The binder, an antibody Fv, covers a largely helical face of the ParE toxin from a Cyclonatronum parDE toxin-antitoxin system. Two helices and a short N-terminal strand supply hydrophobic side chains, with charged and polar groups around them. The structures and outcomes described here are all model predictions, and none comes from an experiment.

Target sequence: MRVTFQPAAQKEMFESVAYYEQKDHGLGSKFLYEIDSTLSLISAYPESGTLLNAYARRVLLKGFPFGVVYRIYNNQIVILAIMHLRRKPNYWVKRS

Starting design: VH: EVQLVESGGGLVQPGGSLRLSCAASGYSFDIYSMNWVRQAPGKGLEWVGDIDLDDGTTNYNQNFKDRFTISRDKSKNTAYLQMNSLRAEDTAVYYCARPLLKVPPYPALRYWGQGTLVTVSS VL: DIQMTQSPSSLSASVGDRVTITCRASESLSYDGQNALNWFQQKPGKAPKLLIYSAYLLDSGVPSRFSGSGSGTDFTLTISSLQPEDFATYYCHQNLRTPWAFGQGTKVEIK

In silico complex, binder last:
Amino acid sequence: MRVTFQPAAQKEMFESVAYYEQKDHGLGSKFLYEIDSTLSLISAYPESGTLLNAYARRVLLKGFPFGVVYRIYNNQIVILAIMHLRRKPNYWVKRS
Amino acid sequence: EVQLVESGGGLVQPGGSLRLSCAASGYSFDIYSMNWVRQAPGKGLEWVGDIDLDDGTTNYNQNFKDRFTISRDKSKNTAYLQMNSLRAEDTAVYYCARPLLKVPPYPALRYWGQGTLVTVSS
Amino acid sequence: DIQMTQSPSSLSASVGDRVTITCRASESLSYDGQNALNWFQQKPGKAPKLLIYSAYLLDSGVPSRFSGSGSGTDFTLTISSLQPEDFATYYCHQNLRTPWAFGQGTKVEIK
Repeated sequence: MRVTFQPAAQKEMFESVAYYEQKDHGLGSKFLYEIDSTLSLISAYPESGTLLNAYARRVLLKGFPFGVVYRIYNNQIVILAIMHLRRKPNYWVKRS
Repeated sequence: EVQLVESGGGLVQPGGSLRLSCAASGYSFDIYSMNWVRQAPGKGLEWVGDIDLDDGTTNYNQNFKDRFTISRDKSKNTAYLQMNSLRAEDTAVYYCARPLLKVPPYPALRYWGQGTLVTVSS
Repeated sequence: DIQMTQSPSSLSASVGDRVTITCRASESLSYDGQNALNWFQQKPGKAPKLLIYSAYLLDSGVPSRFSGSGSGTDFTLTISSLQPEDFATYYCHQNLRTPWAFGQGTKVEIK
């Protein structure tokens, strides 16, 4: 199943990668690999994510305080947020 | 684990044709692109082209666009490089490679096959 | 098309030396605050191995003596203390815009 990123979700990902790489050498790459693994899981099992509302689901990243927020639309997976779990829970809802 | 295995290389006469295969496993095939990269003996790396494995959209190095065609078969998790009108200068090891993510700028070619040798000799 | 030029074409260095390889693009590789510039290592008879992507991000399992820097059109791969296993050819690569392109390579010989 095809996966696409909303622009704001892509920007969040870039910012978080840079934050982690500055924190520790190679940690930005580890964060990206965990996102990649999570996208593969979502692609294989699109309905496995926890429902957040009528349309959006979330899968948590292993080892990072983040979730991948996505929806299934027209047989596509649209990434709505790469969300730090301490953020307000619905800040991404206008991105659909 | 991600694995890419090229096959279909061999000896071919000038003007001949050859189809290379890149069999992929260990990931969701259709969420990534597949790239073909070649390396002539003693030379550097040259990008041949790529294919979006979901919608089949291709991009080519202009040097190959009329002779080489990239395609894929989702049901076999396989990408192909069809090479026509082969010349001695097409002698190279041909690699397939997959990026880390589809999302720019992170489509760095992280995963590579072992390569398959194509020899074009009269 | 974007042209990629590496310097030097080859070099000889001793174990423990700092080695610097430069890469210049004919156009800026900046995109949305990132740089679409990658570095690969290739040993004879082997496929290329990704070292660095996005100009500065070290790939998993790559030793910390490797680092990347630069932005826009000028980029540098640095090996802070050359080891015997670093004998290889190094390539820069742009993935901003198709056709993607590699530099011509830099052969590093341990002396």

Numbering runs sequentially along each chain, without an antibody numbering scheme. Binder residues are marked heavy or light, and the rest belong to the target. Initially, heavy CDR-H3 lies across target M13, F14 and L32, CDR-H2 faces target R2, and light CDR-L2 runs along target E21, S29 and Y33. Each mutant is compared with the baseline, the best design up to that point.

Heavy I31L with light N35D/L57I is a better predicted binder. Heavy L31 rests against target V3 and S43, as the isoleucine does, and light D35 makes no steady contact. Light I57 keeps target E21 but leaves V17, while neighbouring light L58 gains a backbone hydrogen bond to E21. Heavy D30 loses its hydrogen bond to target M1, and heavy R98 its salt bridge with target D36. These mixed changes single out no replacement, and all three enter the baseline.

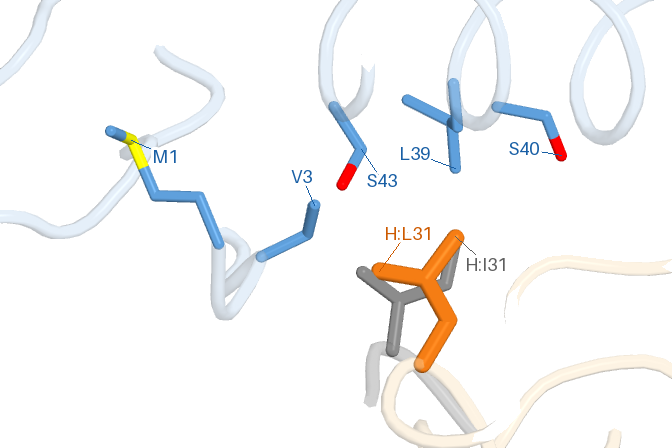
Heavy I31L near target V3 and S43, with the old side chain gray, the new one orange and target residues blue. In every panel, a dashed line is a polar contact in that particular model; some don't hold up in repeat predictions, and the text doesn't count them.

Heavy D52N/R98W is predicted to bind far worse. In the baseline, heavy D52 forms a salt bridge with target R2, and heavy R98 only grazes target D36. The mutant cannot be placed reliably, so its contacts are unknown. Neutralizing the aspartate or fitting a bulky tryptophan at the base of CDR-H3 could be responsible.

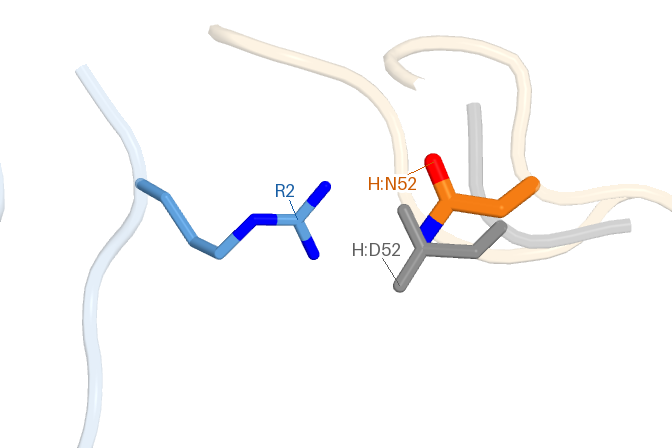
Heavy D52N beside target R2.

Combining heavy D54V with light D32Y/Q34F gives a poorer predicted binder. Valine still touches target R2 but cannot form the aspartate's salt bridge. Light F34 lies against target F14, as the glutamine does, whereas light Y32 gives up F14 and just brushes Q10. The added rings apparently fail to make up for the lost contacts.

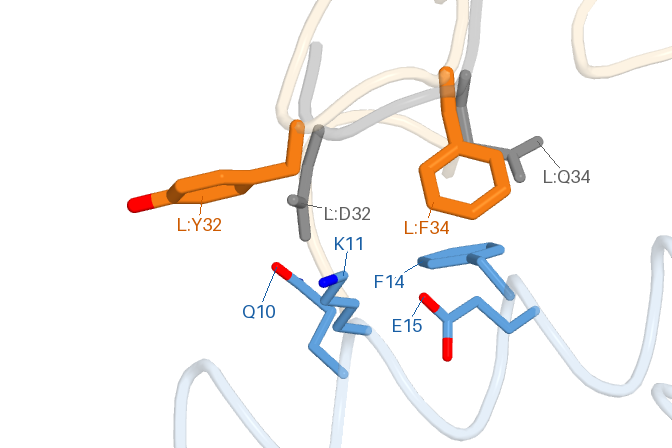
Light D32Y/Q34F near target Q10 and F14.

The pair heavy R98P/Y106I is predicted to be very harmful. Heavy Y106 spans target M13, F14, V17 and L32, but the smaller isoleucine reaches only F14 and L32. Heavy P98 has no steady contact and may distort the loop's base. Heavy Y32 also loses its hydrogen bond to target D36, although heavy K102 gains bonds to D36 and S40.

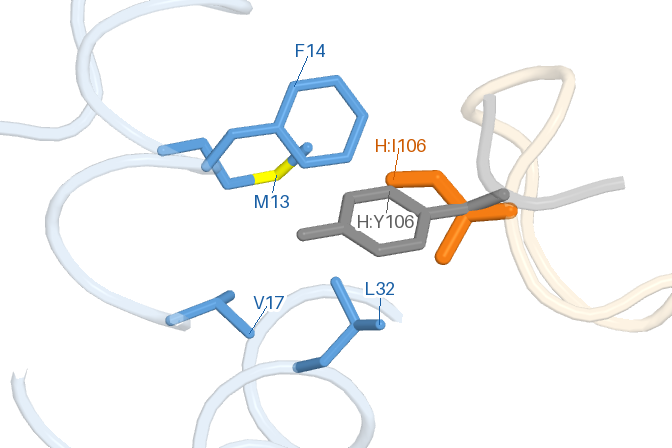
Heavy Y106I among target M13, F14, V17 and L32.

With heavy S28A/D30E, the design is predicted to bind better. Heavy position 28 makes no steady contact as serine or alanine, and either acid at heavy position 30 only skims target M1. The contacts do not explain the gain. Both replacements are carried forward.

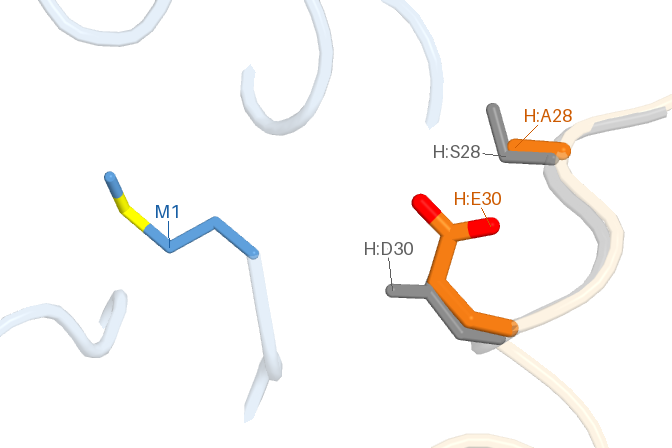
Heavy S28A/D30E near target M1.

Heavy L101S/Y106K is a poorer predicted binder. Heavy L101 touches target M13, L32 and D36, of which serine retains only D36. Lysine at heavy position 106 holds none of the tyrosine's contacts. Heavy K102 gains a salt bridge with target D36, but that probably cannot offset putting two polar side chains over a hydrophobic patch.

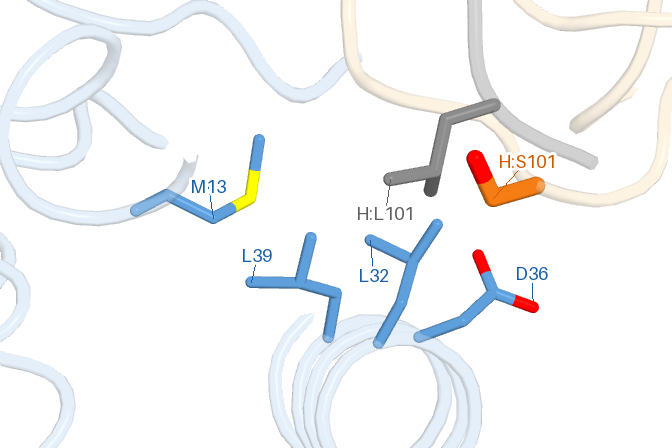
Heavy L101S near target M13, L32 and D36.

Heavy Y111F with light Y53F is predicted to be harmless. Heavy position 111 loses only a glancing contact with target Y33. Light F53 still lies on target S29 and L32, without the hydroxyl that bonds to S29, and light S60 gains a backbone hydrogen bond to that serine. The hydroxyls seem dispensable, but with no gain the baseline stays.

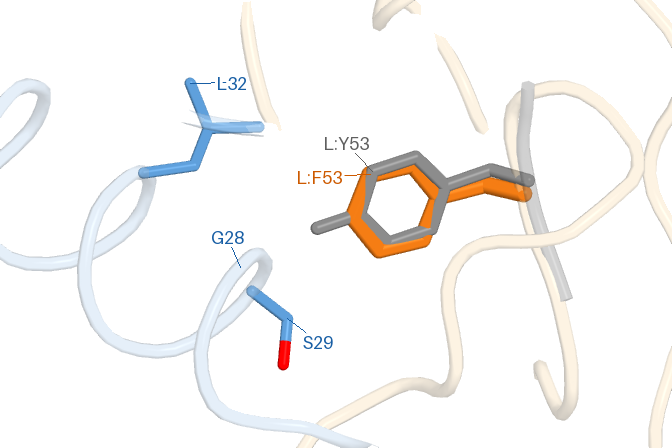
Light Y53F beside target S29 and L32.

Light Q34N, on its own, is predicted to bind about as well as the baseline and is not kept. The shorter amide still reaches target F14, which suggests some freedom in side-chain length here.

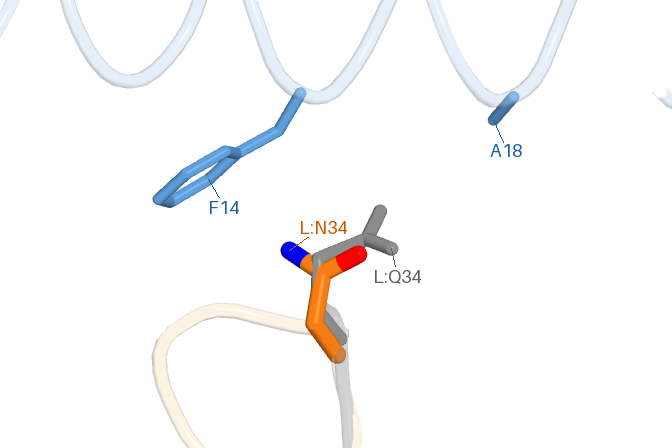
Light Q34N near target F14 and A18.

The single replacement heavy K102F makes a far poorer predicted binder. The lysine sits close to target R2, an apparently unfavorable pairing of positive charges. Phenylalanine removes that pairing and settles against target V3, F5 and L39, while light Y31 loses target F14. Accommodating the ring may shift the loop or the whole binder, though the contacts leave the size of the loss unexplained. More hydrophobic contact does not guarantee a better design.

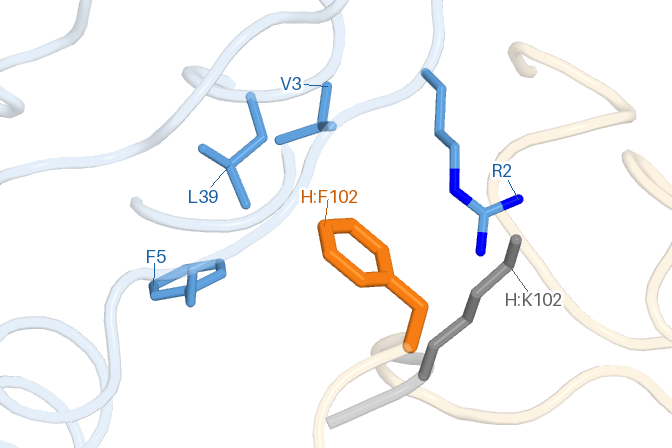
Heavy K102F near target R2, V3, F5 and L39.

Heavy P107E is predicted to be helpful. Neither proline nor glutamate makes steady contact with the target. Elsewhere, light I57 gains target V17 and light L58 gains H25, while heavy L101 leaves M13. The effect is presumably indirect, perhaps through the shape of CDR-H3 next to heavy Y106. Heavy E107 joins the baseline.

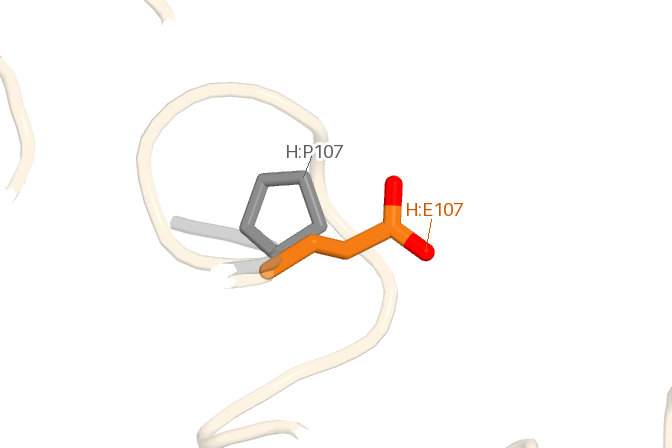
Heavy P107E, with no target residue close enough to be drawn.

Heavy D54E plus light Y31T/I57N is predicted to bind much worse. Heavy E54 keeps its charge and touches target R2, yet the salt bridge disappears, suggesting that geometry matters too. Light T31 loses the tyrosine's contact with target F14. Light I57 covers target V17, E21 and S29, whereas asparagine only grazes the first two. Light Q34 and Y56 also lose their contacts, so much of the light chain's footprint recedes.

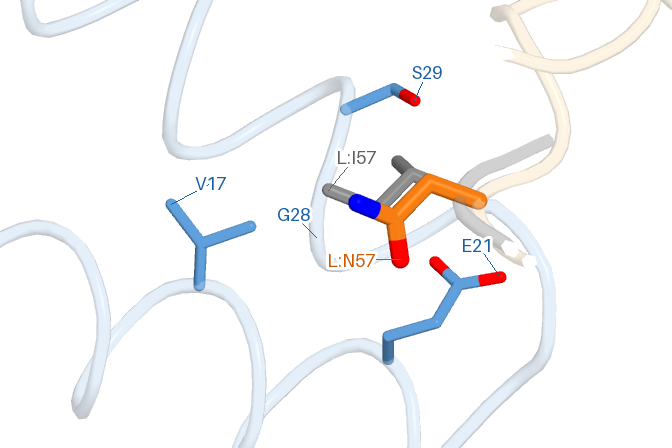
Light I57N near target V17, E21 and S29.

Heavy Y32H/Y106W with light L58Y yields a poorer predicted binder. Histidine preserves the hydrogen bond to target D36, and tryptophan covers the same target residues as heavy Y106. Light Y58 keeps target H25 and the backbone bond to S29, but not the one to E21. Light Y31 and D32 leave target F14 while CDR-H1 gains contacts, so the larger rings may tilt the binder.

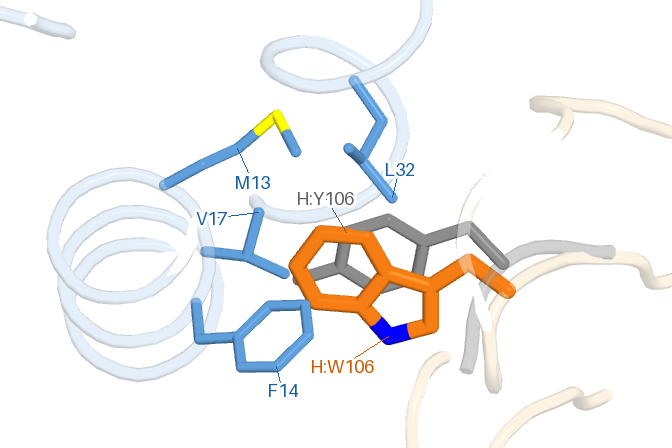
Heavy Y106W among target M13, F14, V17 and L32.

Light D32E is predicted to make little difference, and the baseline is unchanged. Both acids lie against target F14, so the extra methylene appears to be tolerated, although light I57 slips off target V17.

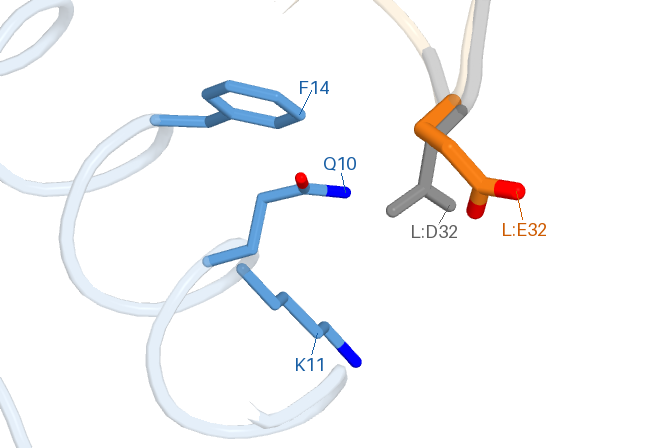
Light D32E near target Q10, K11 and F14.

Together, heavy Y32E and light Q34Y are predicted to be strongly harmful. Heavy Y32 donates a hydrogen bond to target D36, whereas glutamate puts a second negative charge beside it. Light Y34 keeps the contact with target F14, and heavy D54 loses its salt bridge with target R2. Repulsion between the acids is a plausible cause, though it is not tested alone.

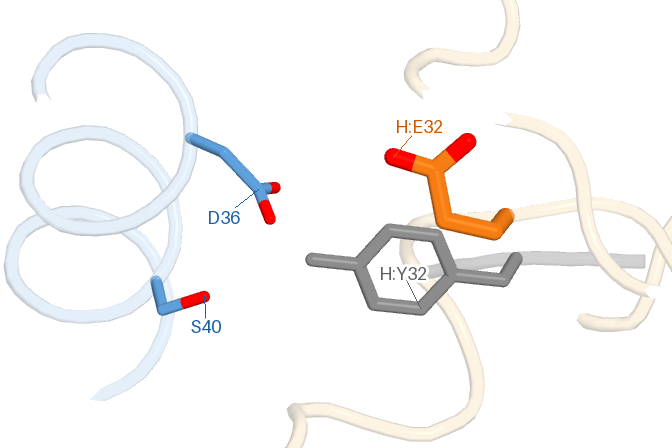
Heavy Y32E near target D36 and S40.

Heavy Y111N with light L58I is predicted to bind worse. Isoleucine keeps the leucine's contact with target H25 and its backbone bonds to E21 and S29. Heavy N111 loses only a faint touch on target Y33, as phenylalanine does at that position without apparent harm. The interface offers little explanation, and the cost may lie in packing within the antibody.

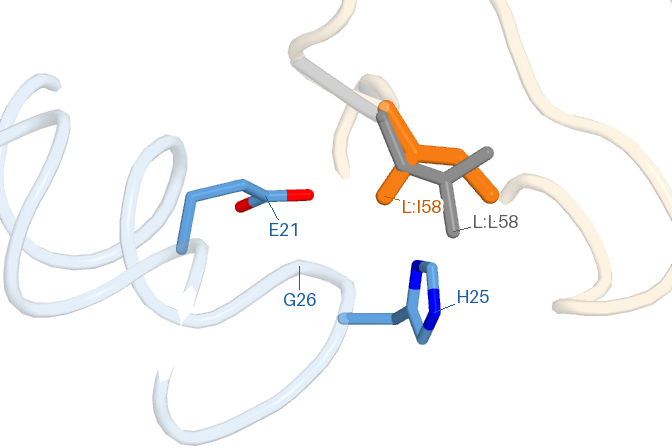
Light L58I near target E21, H25 and G26.

Light D32Q is neither a better nor a poorer predicted binder, and it is not adopted. Glutamine keeps target F14 and adds a hydrogen bond to Q10, while light I57 loses V17. The negative charge appears unnecessary here, and the new bond brings no net gain.

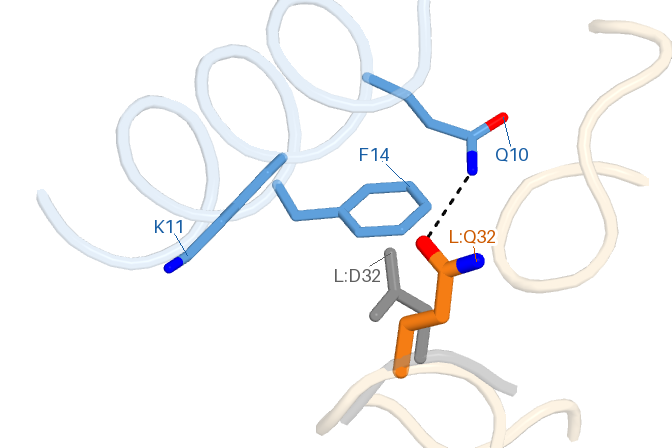
Light D32Q near target Q10 and F14.

The best design overall carries heavy S28A/D30E/I31L/P107E and light N35D/L57I. It is predicted to bind far better than the starting design, and its interface is modelled with confidence.

Final design: VH: EVQLVESGGGLVQPGGSLRLSCAASGYAFELYSMNWVRQAPGKGLEWVGDIDLDDGTTNYNQNFKDRFTISRDKSKNTAYLQMNSLRAEDTAVYYCARPLLKVPPYEALRYWGQGTLVTVSS VL: DIQMTQSPSSLSASVGDRVTITCRASESLSYDGQDALNWFQQKPGKAPKLLIYSAYILDSGVPSRFSGSGSGTDFTLTISSLQPEDFATYYCHQNLRTPWAFGQGTKVEIK

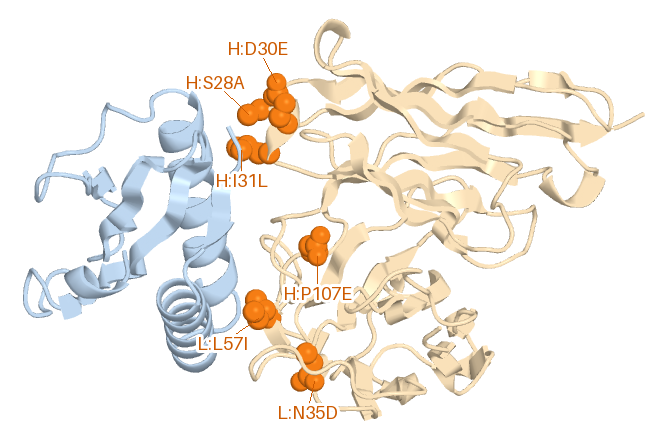
The final complex, with the target pale blue, the binder pale orange and the side chains that differ from the start shown as orange spheres.

The predictions favor a binder that covers the hydrophobic patch of target M13, F14, V17 and L32 with an aromatic ring at heavy Y106, flanked by nonpolar heavy L101, V103 and P105. Light Y31 adds a ring against target F14, and aliphatic light I57 reaches V17. Around this core, they favor aspartates at heavy 52, 54 and 55 for target R2, and a hydrogen-bond donor such as heavy Y32 for target D36. Heavy R110 and light D59 bond to target Y33, and the backbone of light L58 bonds to E21 and S29. Modest polar replacements are tolerated at light 32 and 34, as is phenylalanine at light 53.

The clearest thing to avoid is phenylalanine in place of heavy K102. Mutants that shrink heavy Y106 or make it charged, replace the aspartates facing target R2, replace heavy R98, add rings at light 34 or put an acid beside target D36 also fare worse, though always with other replacements present. The predicted gains come from conservative changes at the rim and from positions with little direct contact, such as heavy 107, with the central side chains left in place.